The target is a GK1464-like domain-containing protein from Bacillales.

Target sequence: MDFLPREQIINALQEPLQSYISKYGIDDIGIFEEEGQDNQYYMGYTVKKSGKTYHIHSPYTKNDNGGLAPVKNEWTVETDEPQKDDRRGFNDLDQAFREI

Starting nanobody, numbered sequentially along the chain: QVQLVESGGGLVQAGGSLRLSCAVSGRTLKGHAMGWFRQAPGKEREFVATISSSGDSALYADSVKGRFTISRDTAKNMVFLQMNSLKIEDTALYYCAVLRPRVLYAVNPVSFVEYWGQGTQVTVSS

The predicted pose of the binder on its target:
Amino acid sequence: MDFLPREQIINALQEPLQSYISKYGIDDIGIFEEEGQDNQYYMGYTVKKSGKTYHIHSPYTKNDNGGLAPVKNEWTVETDEPQKDDRRGFNDLDQAFREI
Amino acid sequence: QVQLVESGGGLVQAGGSLRLSCAVSGRTLKGHAMGWFRQAPGKEREFVATISSSGDSALYADSVKGRFTISRDTAKNMVFLQMNSLKIEDTALYYCAVLRPRVLYAVNPVSFVEYWGQGTQVTVSS
């Protein structure tokens, strides 16, 4: 399990942001970050498309030094709408973007 | 209901420093990143810096890295921007902003701002 500094993961997530706008026809995209319980951590994207906001994130675990390591290769799509269920099991980010 | 009040703007010579403050009232901002944006005459409002809800992490526009430092005092509901080595190009109206929860940064961060301040003028002279 390879732990990386948080900043390094953010920089990697930032690099393709502009290309994702054109590739997937989205209105805007930003960096999603949420700290969970028990050293759980979630990172990915917040996406605006067709008047709706989606969060596309992957699970990480945090070590004592604040380093982050992926838990599994999975992308979850969720919305701000309270009634929409999460979608799980996307094996890559392209599949998650196509779901929205 | 939510009010953001900026202060600390003014006239300063190039190479000088200013410190901007933003006080937030009306509700708690746990879970919200905060930021500074600026708008020069004839230009669109642009991202300057954001800081996480905890205050542990900050992101900066390339044009201000190494010169500006964002910080926050969550107990007092305040955010600050220390601006050093000011350039004429930094002349703008500076806005404090509250971003929606869980968003740290965006390609167009204006799209994710929930509340804006009214702005404080920074003018850098030669």

Nothing here is measured: all structures and effects on binding are computed predictions.

## Trial 1: R102Q and V103N

In the nanobody's CDR3, R102 lies against target F32 and E34, hydrogen-bonds backbone to backbone with E33, and forms salt bridges with E34, E78 and D80. Its neighbor V103 rests on target T46.

R102Q with V103N makes predicted binding weaker, leaving no reliable placement on the target. Losing a positive charge beside an acidic patch could be responsible, as could making position 103 polar.

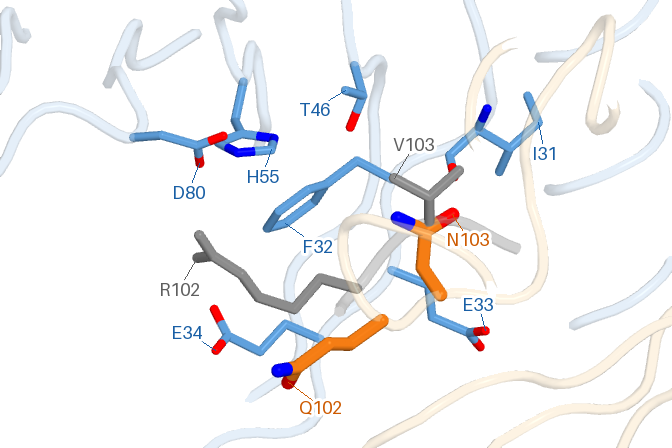
R102Q and V103N overlaid on the earlier pose near target F32, E33, E34, T46 and D80, with old side chains gray, new ones orange and target residues blue. These views use one predicted model apiece and draw its polar contacts as dashes; only those that persist from model to model count as bonds in the text.

## Trial 2: H32Y and N108G

H32 in CDR1 has no lasting contact with the target, while N108 in CDR3 leans on target D28 and hydrogen-bonds to it through its own backbone.

When H32Y and N108G are introduced, the modelled complex is weaker and its arrangement uncertain. Glycine may loosen the loop, though H32Y could also contribute.

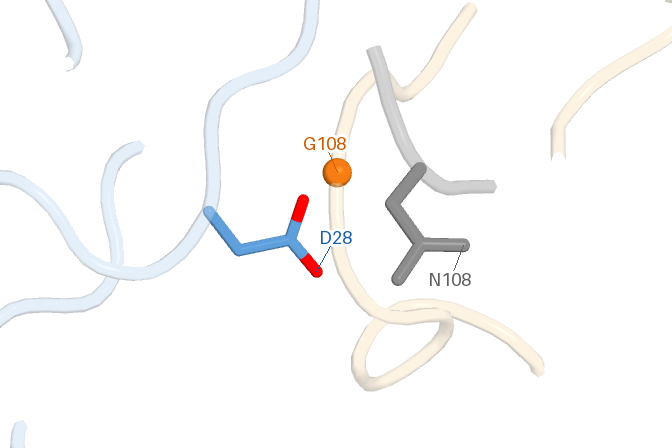
N108G beside target D28.

## Trial 3: S57Y and A106K

S57 in CDR2 touches and hydrogen-bonds to target R6. A106 in CDR3 only grazes target I29 and G30.

Taken together, S57Y and A106K appear to disfavor binding in the model, which finds no dependable pose. Both enlarge small residues, so crowding is plausible at either site.

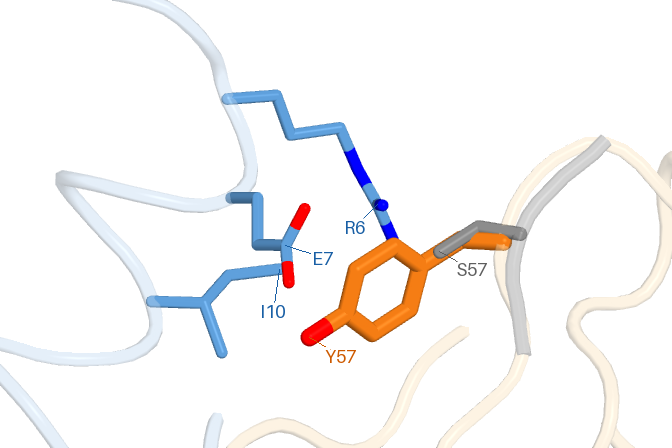
S57Y overlaid on the earlier pose near target R6, E7 and I10.

## Trial 4: R102I and S111W

R102 faces the target's acidic patch. S111, also in CDR3, hydrogen-bonds to target D28 and meets target K48 through packing and a backbone hydrogen bond.

R102I with S111W weakens computed binding, and the docking becomes unclear. Isoleucine cannot form salt bridges, and tryptophan may be too large for position 111.

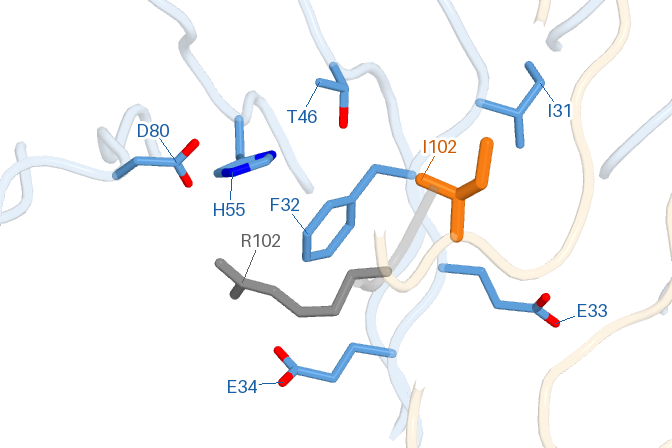
R102I overlaid on the earlier pose near target F32, E33, E34 and D80.

## Trial 5: R102D and N108R

These mutations reverse the charge of R102, beside target E34, E78 and D80, and add a charge at N108, beside target D28.

With both introduced, the predicted complex is weaker and has no settled geometry. Aspartate probably repels the acidic patch, and any attraction between R108 and target D28 evidently does not compensate.

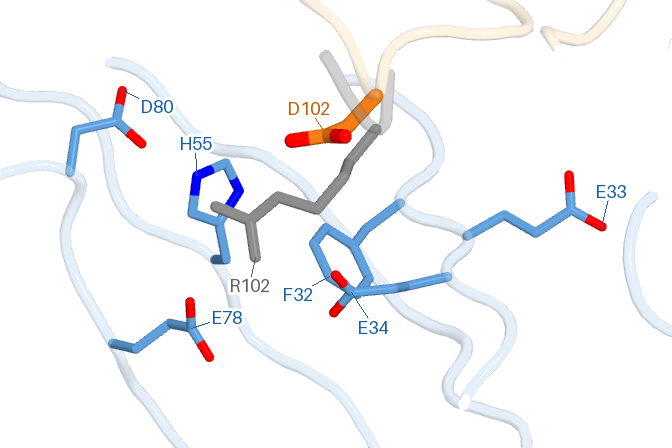
R102D overlaid on the earlier pose near target E34, E78 and D80.

## Trial 6: A106I

A106 brushes target I29 and G30, between nanobody residues Y105 and V107, whose backbones pair with that target strand.

Taken on its own, A106I is predicted to disfavor binding, and no trustworthy pose emerges. A branched side chain may push the paired backbones apart, suggesting that a light contact need not mean spare room.

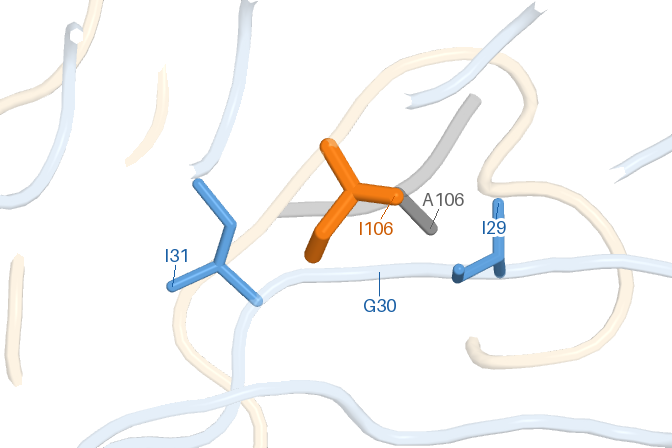
A106I beside target I29, G30 and I31.

## Trial 7: S57R and P109A

S57 hydrogen-bonds to target R6, while P109 in CDR3 makes no consistent target contact.

S57R with P109A makes predicted binding stronger, and this variant becomes the incumbent. R57 lies against target I10 and hydrogen-bonds to N11, and A109 grazes target D28. Nanobody N108 gains a hydrogen bond to target D27's backbone, and S111 shifts its backbone bond from target K48 to D28. Less favorably, V107 leaves target I21 and the nanobody's D56 approaches the like-charged target E7. Removing proline may let CDR3 resettle, but this trial cannot separate the mutations.

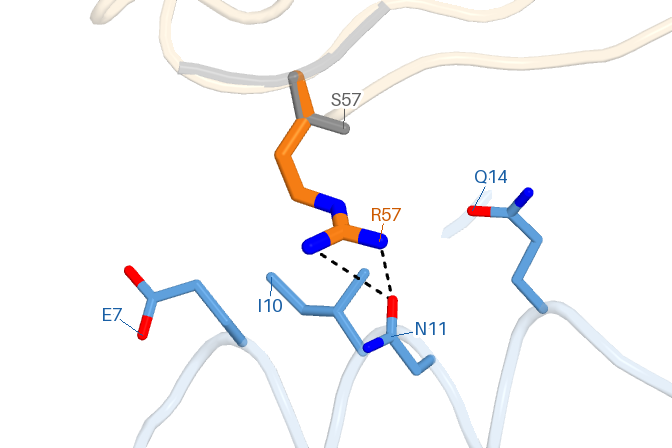
S57R, with the old binder overlaid on the new pose, near target E7, I10, N11 and Q14.

## Trial 8: P101T and F112W

Both sites are in CDR3. P101 has no steady partner, whereas F112 now covers target D28, I29, T46 and V47.

When P101T and F112W are introduced, the modelled complex is about as tight as before, so the incumbent stays. T101 remains unengaged, while W112 hydrogen-bonds to target D28 and rests against D28, T46, K48 and T53. Hydrogen bonds from Y105 to target Q14 and from N108 to target D27 disappear, and R57 nears the positive target R6, so gains and losses may cancel.

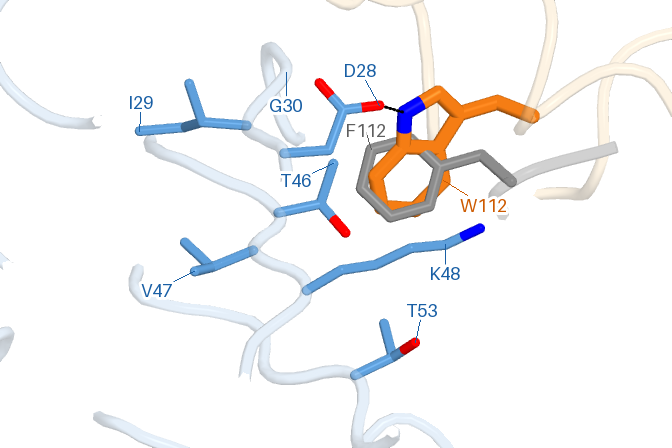
F112W among target D28, T46, V47, K48 and T53.

## Trial 9: R102L and N108S

In the incumbent, R102 lies along target F32 and forms a salt bridge with E34. N108 touches target D28 and bonds to D27's backbone.

Together, R102L and N108S appear to disfavor binding strongly in the prediction, with no clear pose remaining. Leucine lacks the charge, and serine may be too short to reach asparagine's partners.

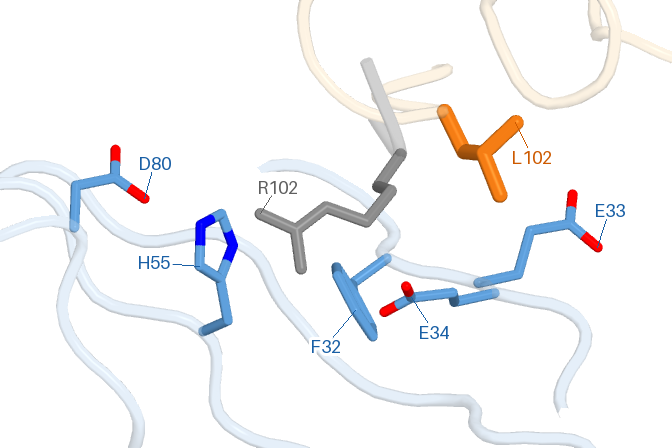
R102L near target F32, E33, E34 and D80.

## Trial 10: R102K and S111F

R102 pairs with target E34, and S111 hydrogen-bonds to target D28 while touching K48.

R102K with S111F makes computed binding weaker and the placement doubtful. Lysine keeps the charge, so arginine's flat, hydrogen-bonding tip may matter too. Alternatively, an aromatic ring at 111 may be the problem.

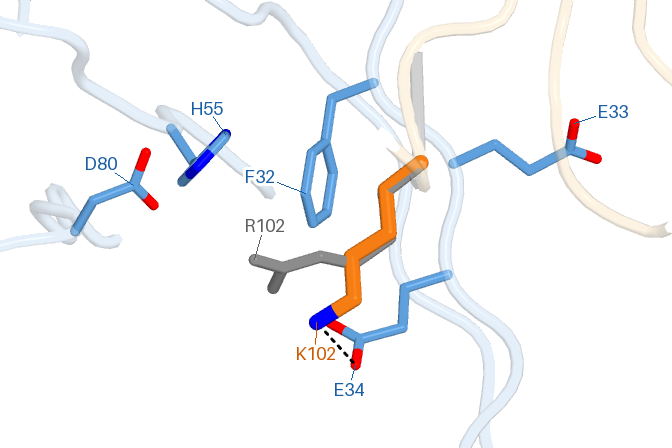
R102K near target F32, E33, E34 and D80.

## Trial 11: F112W

F112, which sits over target D28, I29, T46 and V47, is now mutated alone.

When F112W is introduced, the predicted complex is weaker and lacks a reliable pose. The same mutation was tolerated alongside P101T, so the larger ring's fit probably depends on the rest of the loop.

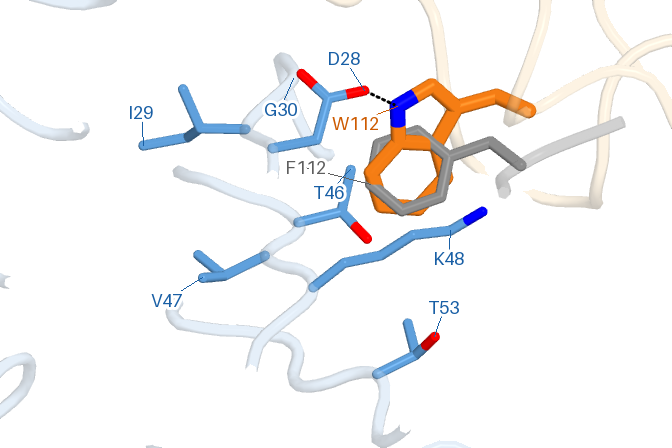
F112W near target D28, I29, T46 and V47.

## Trial 12: S111L and F112W

S111 hydrogen-bonds to target D28 and touches K48, next to F112 on the target's D28, I29, T46 and V47.

As a pair, S111L and F112W appear to favor binding in the model, giving a new incumbent. L111 rests on target D28 without serine's hydrogen bonds. W112 hydrogen-bonds to D28 and spreads over target T46, V47, K48 and T53. Elsewhere, R100 bonds to target T53 but nears the positive K48, Y105 trades its bond to target Q14 for contact with L17, and N108 releases target D27.

Since F112W alone did worse, leucine makes the difference here, perhaps by helping seat the tryptophan. S111L itself is not tested alone.

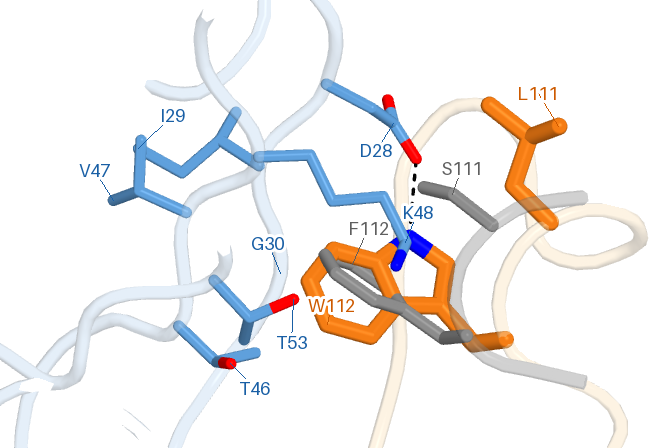
S111L and F112W near target D28, T46, V47, K48 and T53.

## Trial 13: P101T

P101 sits between the nanobody's R100 and R102, without a stable target contact.

P101T makes predicted binding much weaker, and the pose is no longer dependable. Contacts do not explain this. Proline may brace this version of CDR3, although the mutation was tolerated in trial 8, when S111 was present.

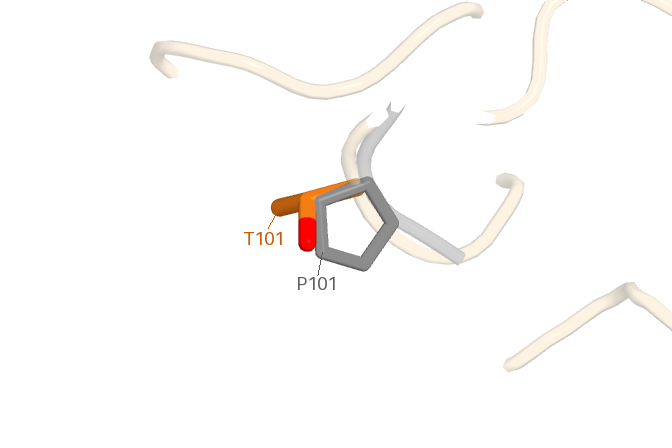
P101T, with no target residue close enough to draw.

## Trial 14: N108G and W112F

N108 and W112 both hydrogen-bond to target D28, and W112 also covers target T46, V47, K48 and T53.

When N108G and W112F are introduced, the modelled complex is far weaker, with no well-defined arrangement. Phenylalanine lacks tryptophan's hydrogen-bond donor and glycine adds flexibility, so either could loosen the hold on target D28.

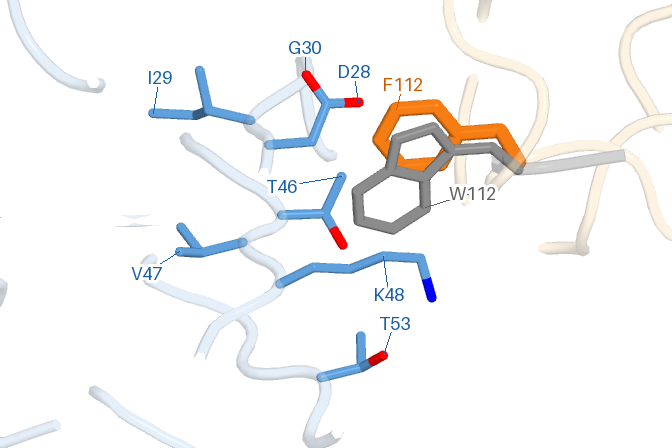
W112F overlaid on the earlier pose near target D28, T46, K48 and T53.

## Trial 15: R57S

R57 by now only skims target R6, E7 and I10. This mutation restores the starting serine.

Taken on its own, R57S is predicted to favor binding strongly, and the variant becomes the incumbent. S57 lightly touches target R6, I10 and E33. Nanobody D56 now settles against target R6, and L59 reaches target Q14, although R100, L111 and W112 lose contacts with target T53, D28 and V47, respectively.

Removing a bulky positive residue near target R6 probably lets CDR2 sit closer. This also hints that P109A drove the gain in trial 7, though the surrounding sequence has since changed.

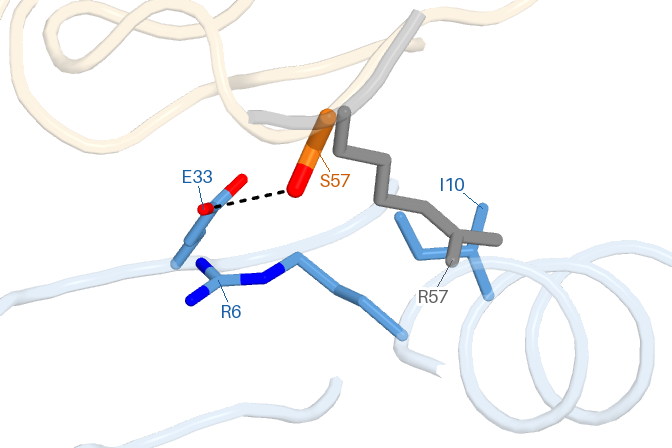
R57S, with the old binder overlaid on the new pose, near target R6, I10 and E33.

## Trial 16: S52N and L59Y

In CDR2, S52 grazes target E33, and L59 lies against I10 and Q14 on a target helix.

S52N with L59Y makes computed binding much weaker. N52 brushes target R6 and E33, and Y59 keeps leucine's partners. L111 and W112 regain target D28 and V47, but D56 loses its packing against target R6, and Y105 against target I31. The larger residues may shift the nanobody off these supports.

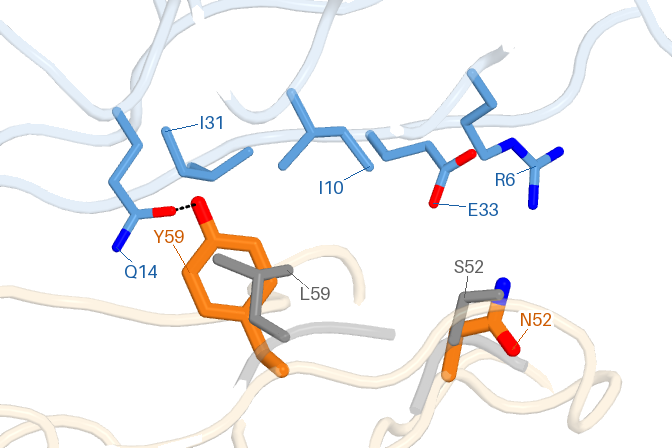
S52N and L59Y near target R6, I10, Q14 and E33.

## Trial 17: R100G and A106L

R100 in CDR3 forms a salt bridge with target D80 while lying near the like-charged K48. A106 skims target D28, I29 and G30.

With R100G and A106L introduced, the predicted complex is far weaker and its geometry unresolved. Glycine forfeits the salt bridge, and leucine may crowd the target strand, as suspected for isoleucine.

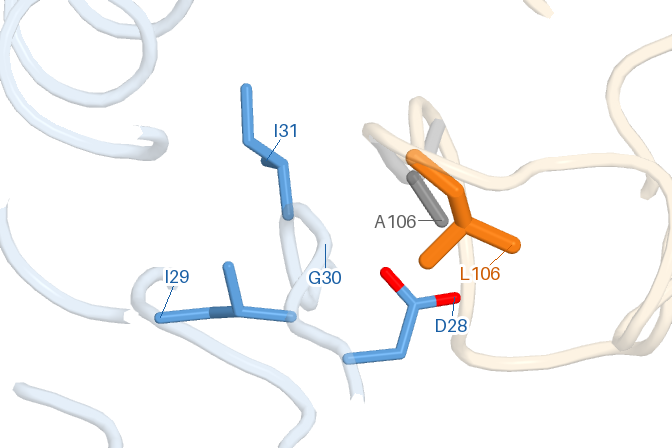
A106L beside target D28, I29, G30 and I31.

## Trial 18: S57N and V103P

S57 makes glancing contact with target R6, I10 and E33, and V103 sits on target T46.

Taken together, S57N and V103P appear to disfavor binding sharply in the model, which yields no credible pose. Proline may distort CDR3 where it pairs with the target's backbone, though asparagine could also crowd CDR2.

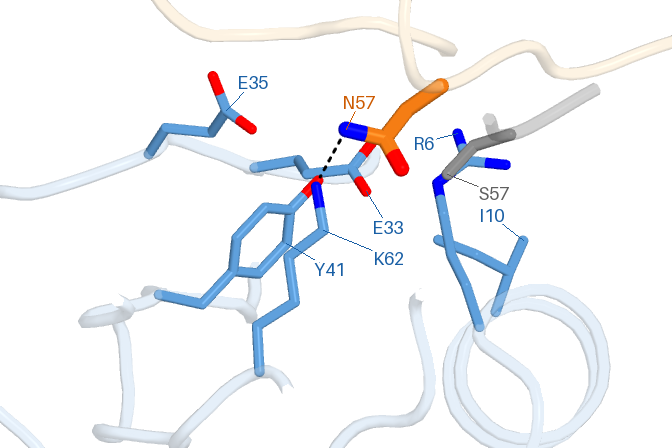
S57N near target R6, I10 and E33.

## What the predictions favor

The best design comes from trial 15. It carries P109A, S111L and F112W, has a well-defined modelled interface, and is predicted to bind far better than the starting nanobody.

Final sequence: QVQLVESGGGLVQAGGSLRLSCAVSGRTLKGHAMGWFRQAPGKEREFVATISSSGDSALYADSVKGRFTISRDTAKNMVFLQMNSLKIEDTALYYCAVLRPRVLYAVNAVLWVEYWGQGTQVTVSS

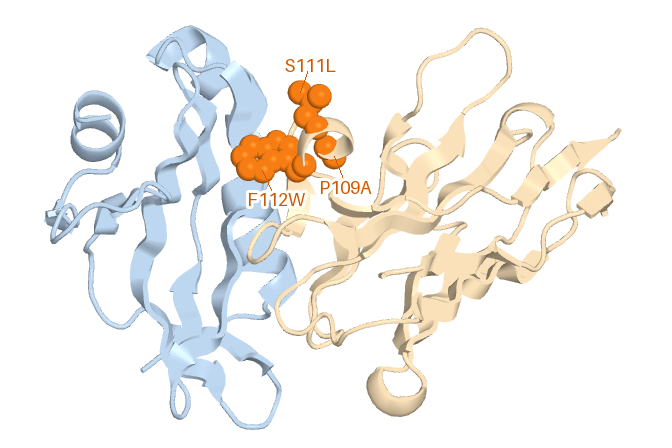
The final complex, with the target pale blue, the binder pale orange and side chains that differ from the start as orange spheres.

The predictions favor a CDR3 whose backbone pairs with the target strand, through R102 to target E33, L104 and Y105 to I31, and V107 to I29. Hydrophobic side chains at 103, 104, 105 and 107 cover target T46, I10, I31, L17 and I21. Arginines at 100 and 102 complement target D80. Every variant replacing either did worse, though always with a second mutation.

Around target D28, the model prefers hydrogen bonds from N108 and W112, with tryptophan accompanied by leucine at 111 and alanine at 109 carried along. In CDR2, it favors D56 forming a salt bridge with target R6, a small serine at 57, and leucine at 59 against target I10 and Q14.

The results argue against bulk at 106, arginine at 57 and, more tentatively, aromatic rings at 111. They also caution against replacing P101 in this loop, even though it has no steady contact with the target.